Student: Here is the target, a bacterial transcriptional repressor: MPRPSPVRDRVRDLVLSGSLHAWTIEELLARVRKDVATADYSTVFRAVSYLEEKSLIRRVDLGDGRGRYETADRHHDHVQCERCGRISESGTRCLLENAADKVSKATGYKILSHHLVFTGLCPECAVAG

And here is the starting design, an 82-residue minibinder: GLSPAARRRQAHMFRAIVPAMERRLLERLIDRAERLGGVTIIIRAIPFRPPRGRRAREETFIYRFNRRFPLRRAVERALRAA

The two are predicted to dock like this:
């Protein structure tokens, strides 16, 4: 059990609120530092590890080689800007929600997760272009 | 870069996914991919029974579609094979 701290409390609040989308530790640290300027990477990393151990968040792989996380209860699609790499939510519900059992029977695999990453330009990059 | 065996597993997984999806959802997926320029579909899975005495290992299946390799064509091919 991690000891209480302003950093760990802020991490928990930000992460479990669902306000962040497919975030990295670096992105989370930057957000935490807005309220706790002295927050360091190791403390944030340990807080994230604790939440993952408790299955409150999970790792996600968007195919970009970045270590990313989100709340464990989400099934949603992402749009990644092909120019700047920013991730946003598309609002589309789970692709395989009603199909996972059929796929498992046909392949012999248990589906652990699925993600859709649509490529396009974010509003900022689209205006610049 | 995939080995021939990994390519076969990847193709088999895709052929299982497409017919299992609701047709309306599949069409919306295709239409959105065409409007935005492309889509990457990422499936993480683990075999129920590891083959040939191996330990069960998580496998990631990645399918990339764009104008050169359109999702619509791949879906049509998968549906014909089903």
């Amino acid at each position: 059990m991690p000891r209480p701290s302003p950093v760990r409390d802020r991490v928990r609040d930000l992460v479990l609120s669902g306000s962040l989308h497919a975030w990295t530790i670096e992105e989370l640290l930057a957000r935490v530092r807005k309220d706790v300027a002295t927050a360091d990477y190791s403390t944030v990393f340990r807080a994230v590890s604790y939440l993952e151990e408790k299955s409150l968040i999970r790792r996600v792989d968007l195919g970009d080689g970045r270590g990313r996380y989100e709340t464990a209860d989400r099934h949603h699609d992402h749009v990644q800007c092909e120019r700047c790499g920013r991730i946003s939510e598309s609002g589309t519900r789970c692709l395989l929600e009603n199909a996972a059992d059929k796929v498992s029977k046909a392949t012999g695999y248990k589906i652990l997760s699925h993600h859709l990453v649509f490529t396009g330009l974010c509003p900022e990059c689209a205006v610049a272009g | 870069g995939l080995s021939p065996a990994a390519r076969r597993r990847q193709a088999h997984m895709f052929r299982a996914i497409v017919p299992a999806m609701e047709r309306r959802l599949l069409e919306r997926l295709i239409d959105r991919a065409e409007r935005l320029g492309g889509v990457t579909i990422i499936i993480r899975a683990i075999p129920f029974r590891p083959p040939r005495g191996r330990r069960a290992r998580e496998e990631t299946f990645i399918y990339r579609f764009n104008r050169r390799f359109p999702l619509r064509r791949a879906v049509e091919r998968a549906l014909r094979a089903a």

Where do they meet?

Tutor: The binder's first strand, roughly residues 38 to 47, pairs with the target strand running from Lys110 to Thr119. The binder's first helix rests against the target helix bearing Ala99 to Thr107, and its second helix covers target Leu116 and Phe118. Every structure and outcome here is computed, with nothing measured in an assay.

Student: Each step mutates the best design so far. Does proline in place of Leu25 hurt or help binding?

Tutor: Neither, by prediction, so it is not kept. Leu25, in the binder's second helix, only grazes target Cys94 and Leu95, and proline makes no lasting contact. There seems to be little to lose.

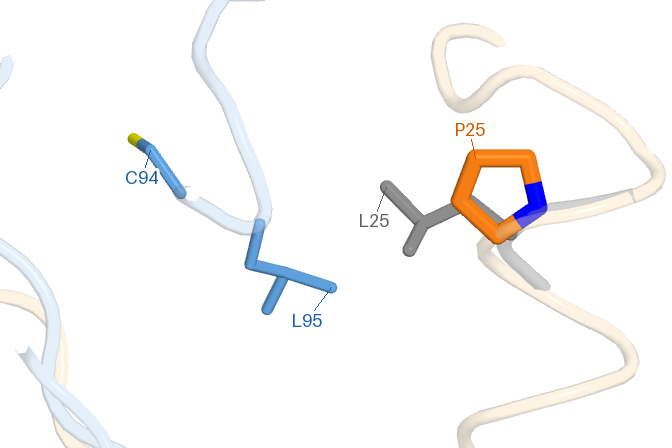
Proline in place of Leu25 near target Cys94 and Leu95, with the old side chain gray, the new one orange and the target blue. Each close-up shows one of several predicted models, with close polar atoms joined by dashes; a bond that most other predictions lack is treated as absent in the text.

Student: Which way does affinity shift with isoleucine in place of Leu36 and methionine in place of Arg44?

Tutor: Neither way; predicted affinity holds, and both are set aside. In the binder's loop, Ile36 still touches target Phe118 and adds Thr119. Met44 gives up a hydrogen bond to target Ser113 but keeps the backbone pairing with Leu112 and Ser113, which may matter more.

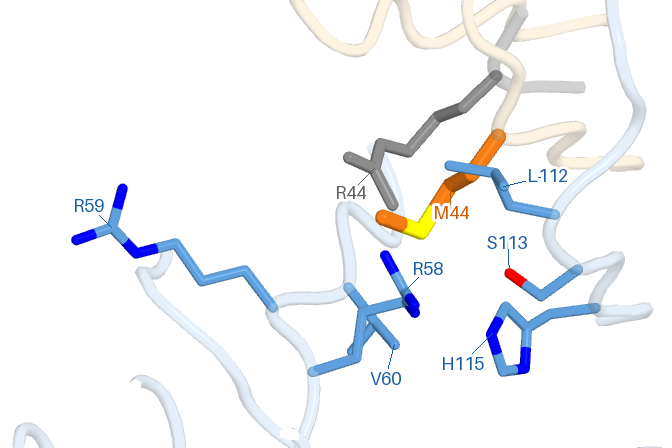
Methionine in place of Arg44, beside target Leu112, Ser113 and His115.

Student: Do tyrosine in place of His12 and methionine in place of Ile42 weaken or strengthen the association?

Tutor: They are predicted to do neither, so the starting design stays. Tyr12, in the first helix, repeats histidine's hydrogen bond to the backbone of target Ala106 and its contact with Thr107. Met42 preserves the contacts with target Leu62 and His115 and also reaches Asp61.

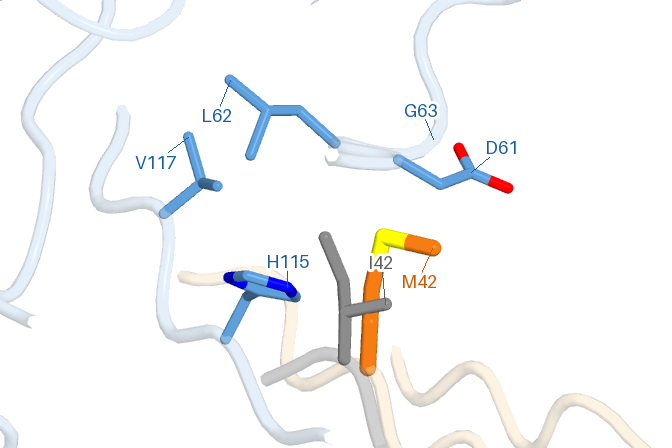
Methionine in place of Ile42, with target Asp61, Leu62 and His115.

Student: Is aspartate in place of Leu25 a help or a hindrance?

Tutor: A predicted help, and this becomes the best design so far. Asp25 settles against target Leu95, which leucine only brushed, and binder Arg28 joins it. Binder His12 loses its hydrogen bond to target Ala106, and Met13 loses target Ile111. A negative charge may suit this spot because target Arg93 is nearby.

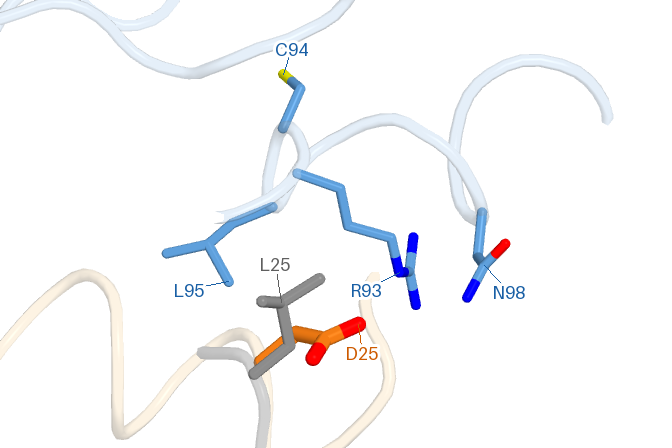
Aspartate in place of Leu25, near target Arg93 and Leu95.

Student: Where does leucine in place of Phe48 send affinity?

Tutor: Predicted affinity stays level, so Phe48 remains. Just past the binder's first strand, leucine makes the same backbone hydrogen bond to target Gly108 and also lies against Tyr109 and Lys110. The aromatic ring appears dispensable.

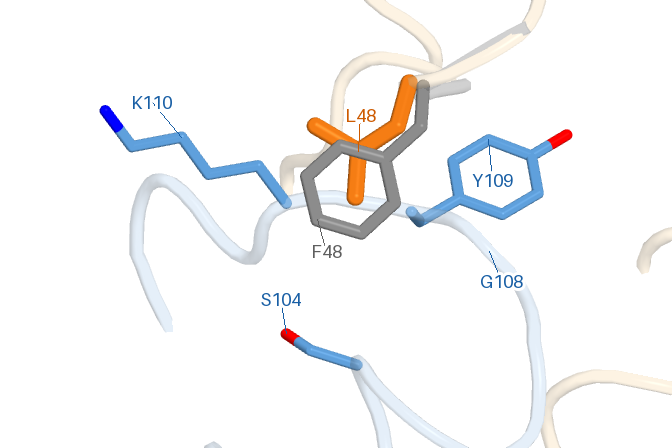
Leucine in place of Phe48, against target Gly108, Tyr109 and Lys110.

Student: Is the association weaker or stronger with proline in place of Ala20?

Tutor: Weaker, in the prediction, and it is discarded. Proline touches target Ala99 and Lys102 just as alanine does, while contacts elsewhere shuffle, with binder Arg28 leaving target Leu95. The contacts give no clear cause. Proline lacks a backbone amide hydrogen and, directly after binder Pro19, may strain the end of the first helix.

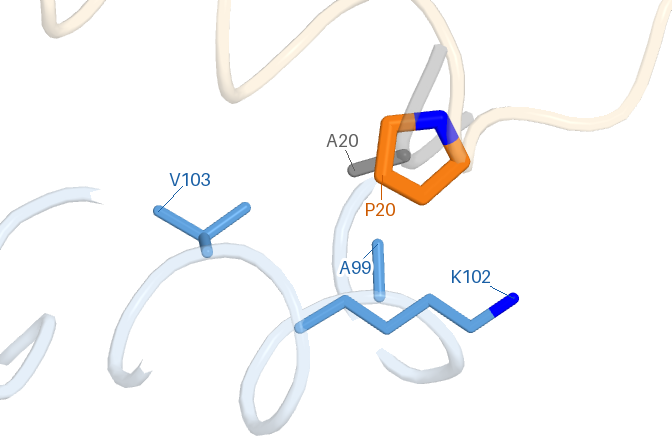
Proline in place of Ala20, facing target Ala99, Lys102 and Val103.

Student: Does leucine in place of Ile43 help or hurt?

Tutor: The prediction says neither, so it is not adopted. This strand position keeps target His114 but loses Ile111, which binder Met13 picks up, perhaps in compensation. Binder Ile17 also slips off target Val103.

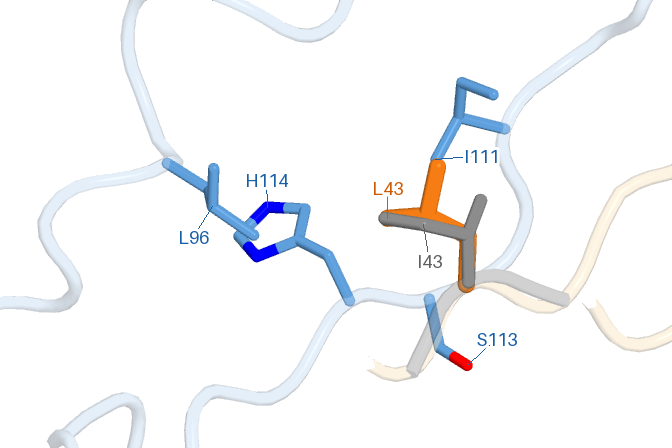
Leucine in place of Ile43, near target Ile111 and His114.

Student: In which direction does arginine in place of Thr40 move affinity?

Tutor: Upward; predicted affinity rises, and Arg40 joins Asp25 in the best design so far. Threonine offers only backbone pairing with target Val117. Arginine keeps that, lies along target Val117 and Gly63, and hydrogen bonds to Gln80 and the backbone of Leu62. Its length and polar tip probably let it tie the binder's strand to a target loop that threonine cannot reach.

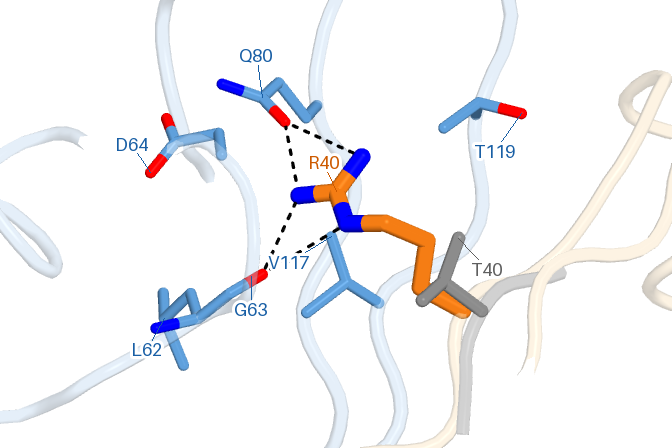
Arginine in place of Thr40, among target Leu62, Gly63, Gln80 and Val117.

Student: Does lysine in place of Phe48 loosen or tighten the association?

Tutor: It is expected to do neither, and is left out. Lysine retains the contacts with target Gly108, Tyr109 and Lys110 and adds a hydrogen bond to Ser104. An extra hydrogen bond need not pay, perhaps because water satisfies such groups equally well.

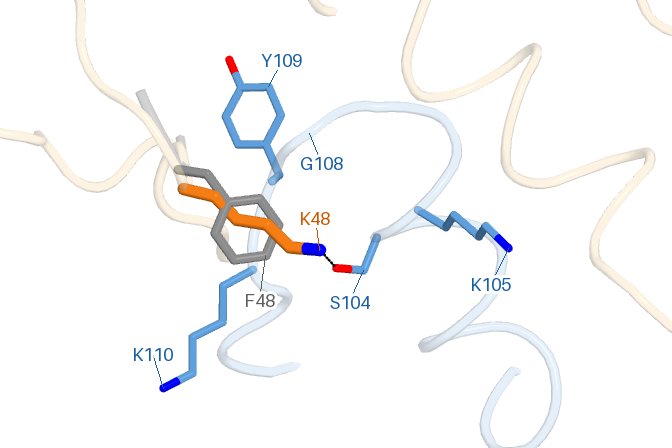
Lysine in place of Phe48, with target Ser104, Gly108, Tyr109 and Lys110.

Student: Do methionine in place of Val39 and alanine in place of Ile43 hurt or help?

Tutor: Neither, as modelled, so neither is carried forward. Met39 adds target Leu116 to valine's contact with Phe118. Further along the strand, Ala43 loses target Ile111 and only skims His114. A gain may offset a loss, or both may matter little.

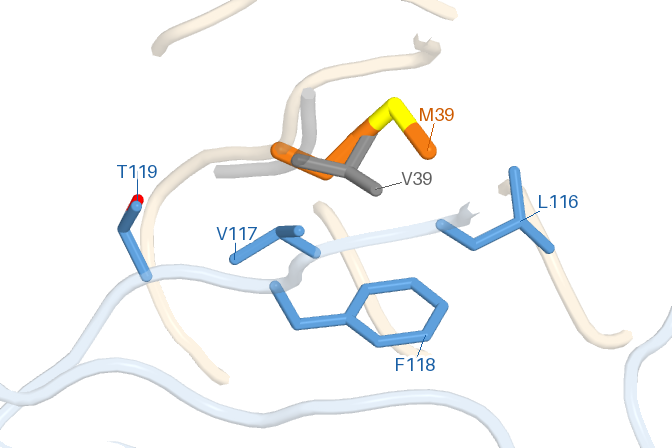
Methionine in place of Val39, beside target Leu116 and Phe118.

Student: What happens to affinity with leucine in place of Ala33 and tryptophan in place of Phe61?

Tutor: It is predicted to stay put, and the pair is dropped. On the binder's second strand, Trp61 extends from target Tyr109 to Ile111. But Leu33, in the second helix, makes less contact with target Phe118 than alanine does, and binder Ile42 and Ile43 lose side-chain contacts with target His115 and His114. The added bulk seems merely to redistribute the packing.

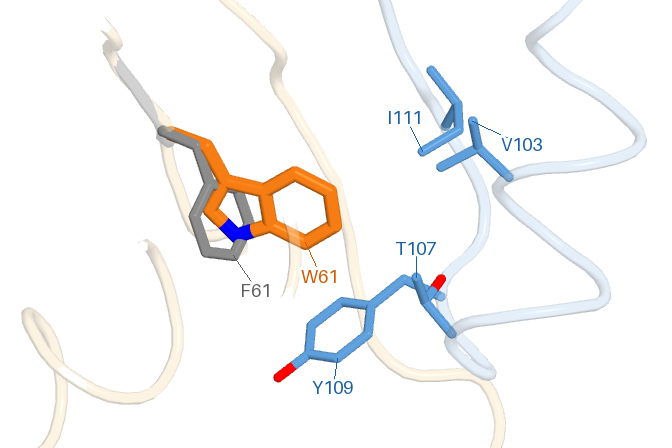
Tryptophan in place of Phe61, near target Tyr109 and Ile111.

Student: Does phenylalanine in place of Ile42 strengthen or weaken the association?

Tutor: It weakens the predicted association greatly, so Ile42 stays. The ring keeps target Leu62 and His115 and adds Asp61, Gly63 and Val117. Meanwhile binder Arg40 loses target Gly63, Arg28 loses Leu95, and Leu29 loses Leu116. Flexible methionine was tolerated here earlier, so a broad, rigid ring probably crowds the space beside Arg40 and shifts the binder, despite touching more itself.

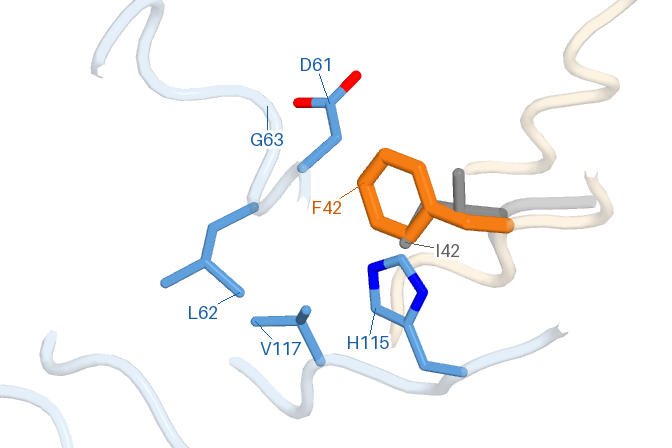
Phenylalanine in place of Ile42, among target Asp61, Leu62, Gly63, His115 and Val117.

Student: Do serine in place of Pro47 and glycine in place of Phe69 help or hurt?

Tutor: They help in the prediction, and both enter the best design so far. Pro47 rests on target Tyr109, whereas serine only brushes it, and loop position 69 has no lasting target contact either way. Elsewhere binder Met13 gains target Val103, and Gly37 pairs with Thr119, though Gly38 loses a hydrogen bond there and Phe48 leaves target Lys110. Removing proline may relax the strand's end, but the contacts do not explain the gain, and neither mutation can be credited alone.

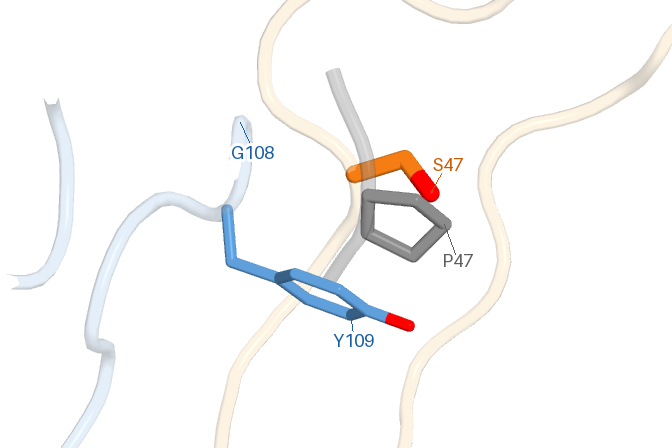
Serine in place of Pro47, next to target Gly108 and Tyr109.

Student: Which way does affinity go with leucine in place of Arg40 and glutamine in place of Arg64?

Tutor: Downward; predicted affinity drops, and both arginines stay. Leu40 keeps only the backbone pairing with target Val117, losing Leu62, Gly63 and Gln80. Gln64, on the second strand, loses arginine's hydrogen bond to the backbone of target Gly63. Releasing that target loop is the likely cost, which fits the earlier gain from Arg40, though each mutation's share is unknown.

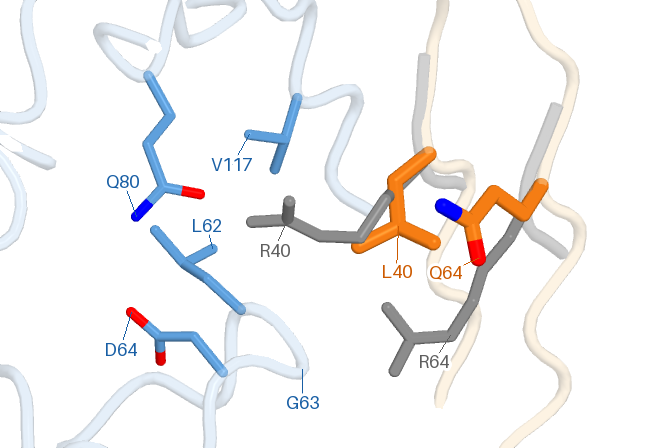
Leucine in place of Arg40 and glutamine in place of Arg64, with target Leu62, Gly63, Gln80 and Val117.

Student: Do threonine in place of Arg32 and glycine in place of Ala45 make the association weaker or stronger?

Tutor: Neither, according to the prediction, so they are passed over. Thr32 still meets target Phe118 from the second helix. Gly45 only grazes target Tyr109 and Ile111, where alanine nestles, but its neighbours keep the strand paired, which may suffice.

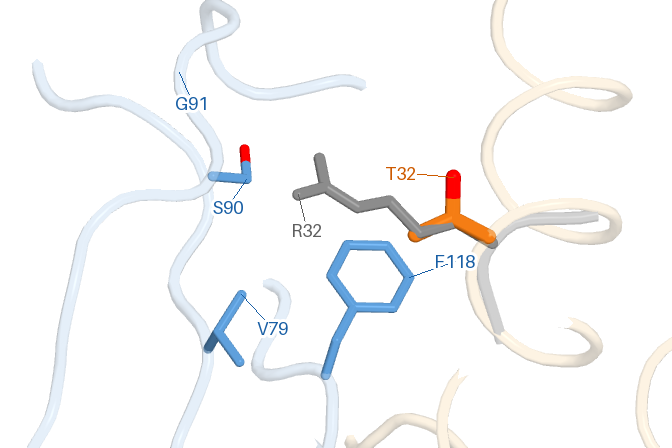
Threonine in place of Arg32, near target Ser90 and Phe118.

Student: Is binding helped or hurt by leucine in place of Ala20 and asparagine in place of Arg32?

Tutor: Predicted binding is hurt, and both are rejected. Asn32 keeps target Phe118. Leu20 adds target Val103 to Ala99 and Lys102, while binder Met13 moves from Val103 to Ile111, Arg28 loses target Leu95, and Gly37 unpairs from Thr119. Since position 32 tolerated threonine, I suspect leucine crowds the meeting helices, but this step cannot separate the mutations.

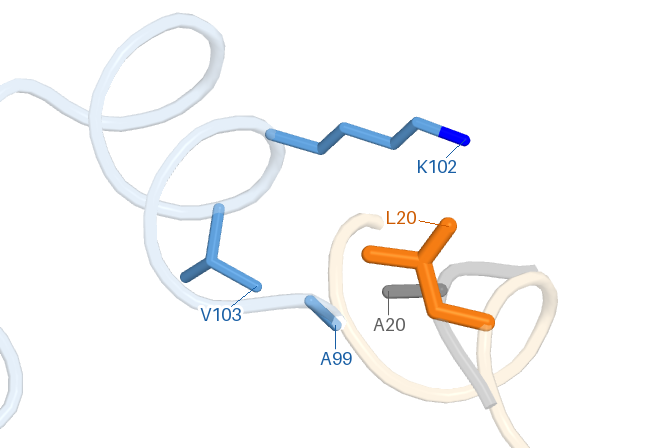
Leucine in place of Ala20, facing target Ala99, Lys102 and Val103.

Student: Now that Ser47 sits next door, how does lysine in place of Phe48 shift affinity?

Tutor: Again the predicted affinity is about unchanged, and Phe48 stays. Lysine keeps target Gly108 and Tyr109 and regains Lys110, this time without the Ser104 hydrogen bond. Every residue tried here shares the backbone bond to Gly108, which may be what counts.

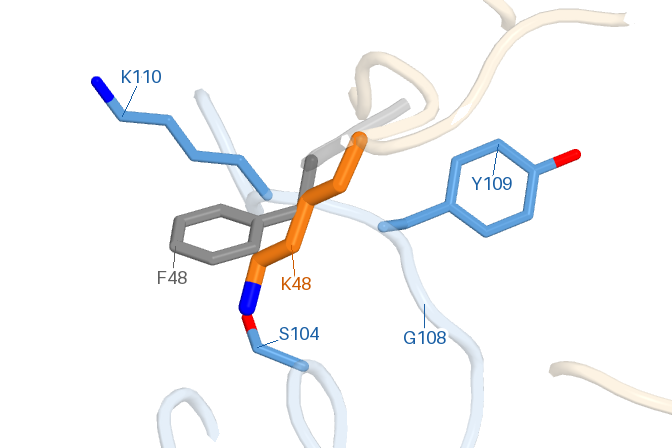
Lysine in place of Phe48, beside target Gly108, Tyr109 and Lys110.

Student: Does glycine in place of Ala45, on its own, weaken or strengthen the association?

Tutor: It does neither in the prediction, and is not retained. Contact with target Tyr109 and Ile111 fades again, with nothing gained elsewhere, so alanine's methyl group seems to contribute little.

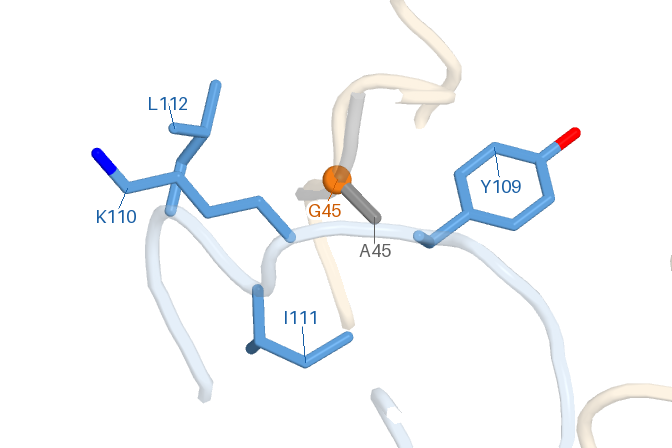
Glycine in place of Ala45, along target Tyr109 to Leu112.

Student: Does methionine in place of Leu29 hurt or help?

Tutor: Neither is predicted, so Leu29 remains. Both side chains reach from the second helix to cover target Leu116 and Phe118, a greasy patch that appears to accept either.

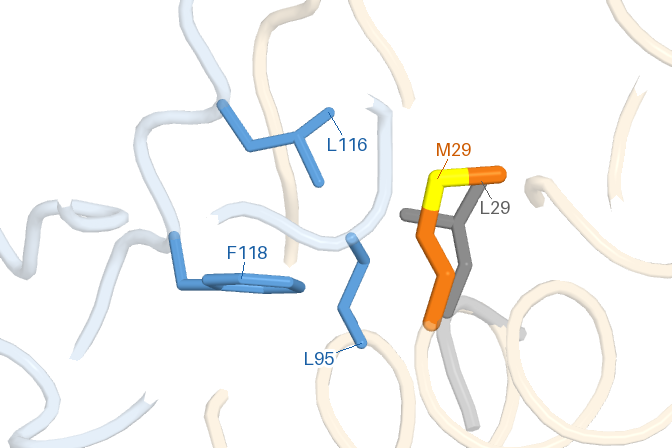
Methionine in place of Leu29, against target Leu116 and Phe118.

Student: Which design comes out best overall?

Tutor: The one carrying Asp25, Arg40, Ser47 and Gly69: GLSPAARRRQAHMFRAIVPAMERRDLERLIDRAERLGGVRIIIRAISFRPPRGRRAREETFIYRFNRRGPLRRAVERALRAA

It is predicted to bind far better than the starting design, with a confidently modelled interface. In it, binder Asp25 forms a salt bridge with target Arg93, perhaps offsetting the nearby positive charge of binder Arg28.

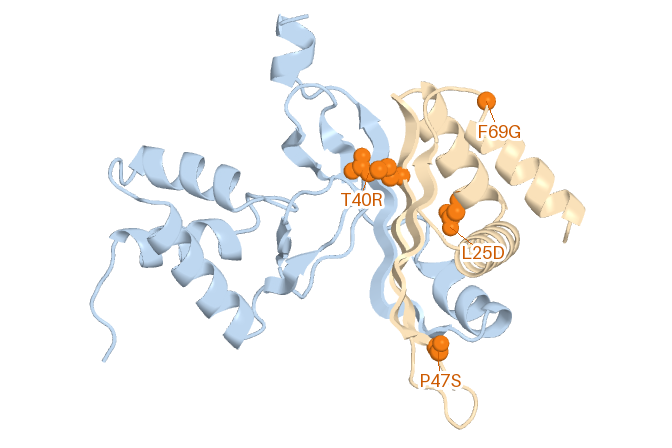
The whole final complex, with the target pale blue, the binder pale orange and side chains that differ from the start as orange spheres.

Student: So what does this target want from a binder?

Tutor: The predictions favor a strand, binder residues 37 to 48, whose backbone pairs with the target from Thr119 to Gly108. Around it they favor nonpolar cover: binder Leu29, Val39 and Ile41 over target Leu116 and Phe118, and Met13, Ile17 and Phe61 around target Val103 and Tyr109.

The clearest predicted gains come from polar side chains: aspartate at binder position 25, near target Arg93, and arginine at 40, reaching target Gln80 and the Leu62 loop. Arg64 also holds that loop and is best kept. Serine at 47 and glycine at 69 are supported only as a pair, while positions 43, 45 and 48 tolerate the replacements tried.

The predictions favor alanine at 20 and a non-aromatic hydrophobic side chain at 42. They argue against proline and possibly bulk at 20, against removing the arginines at 40 and 64 together, and most strongly against phenylalanine at 42.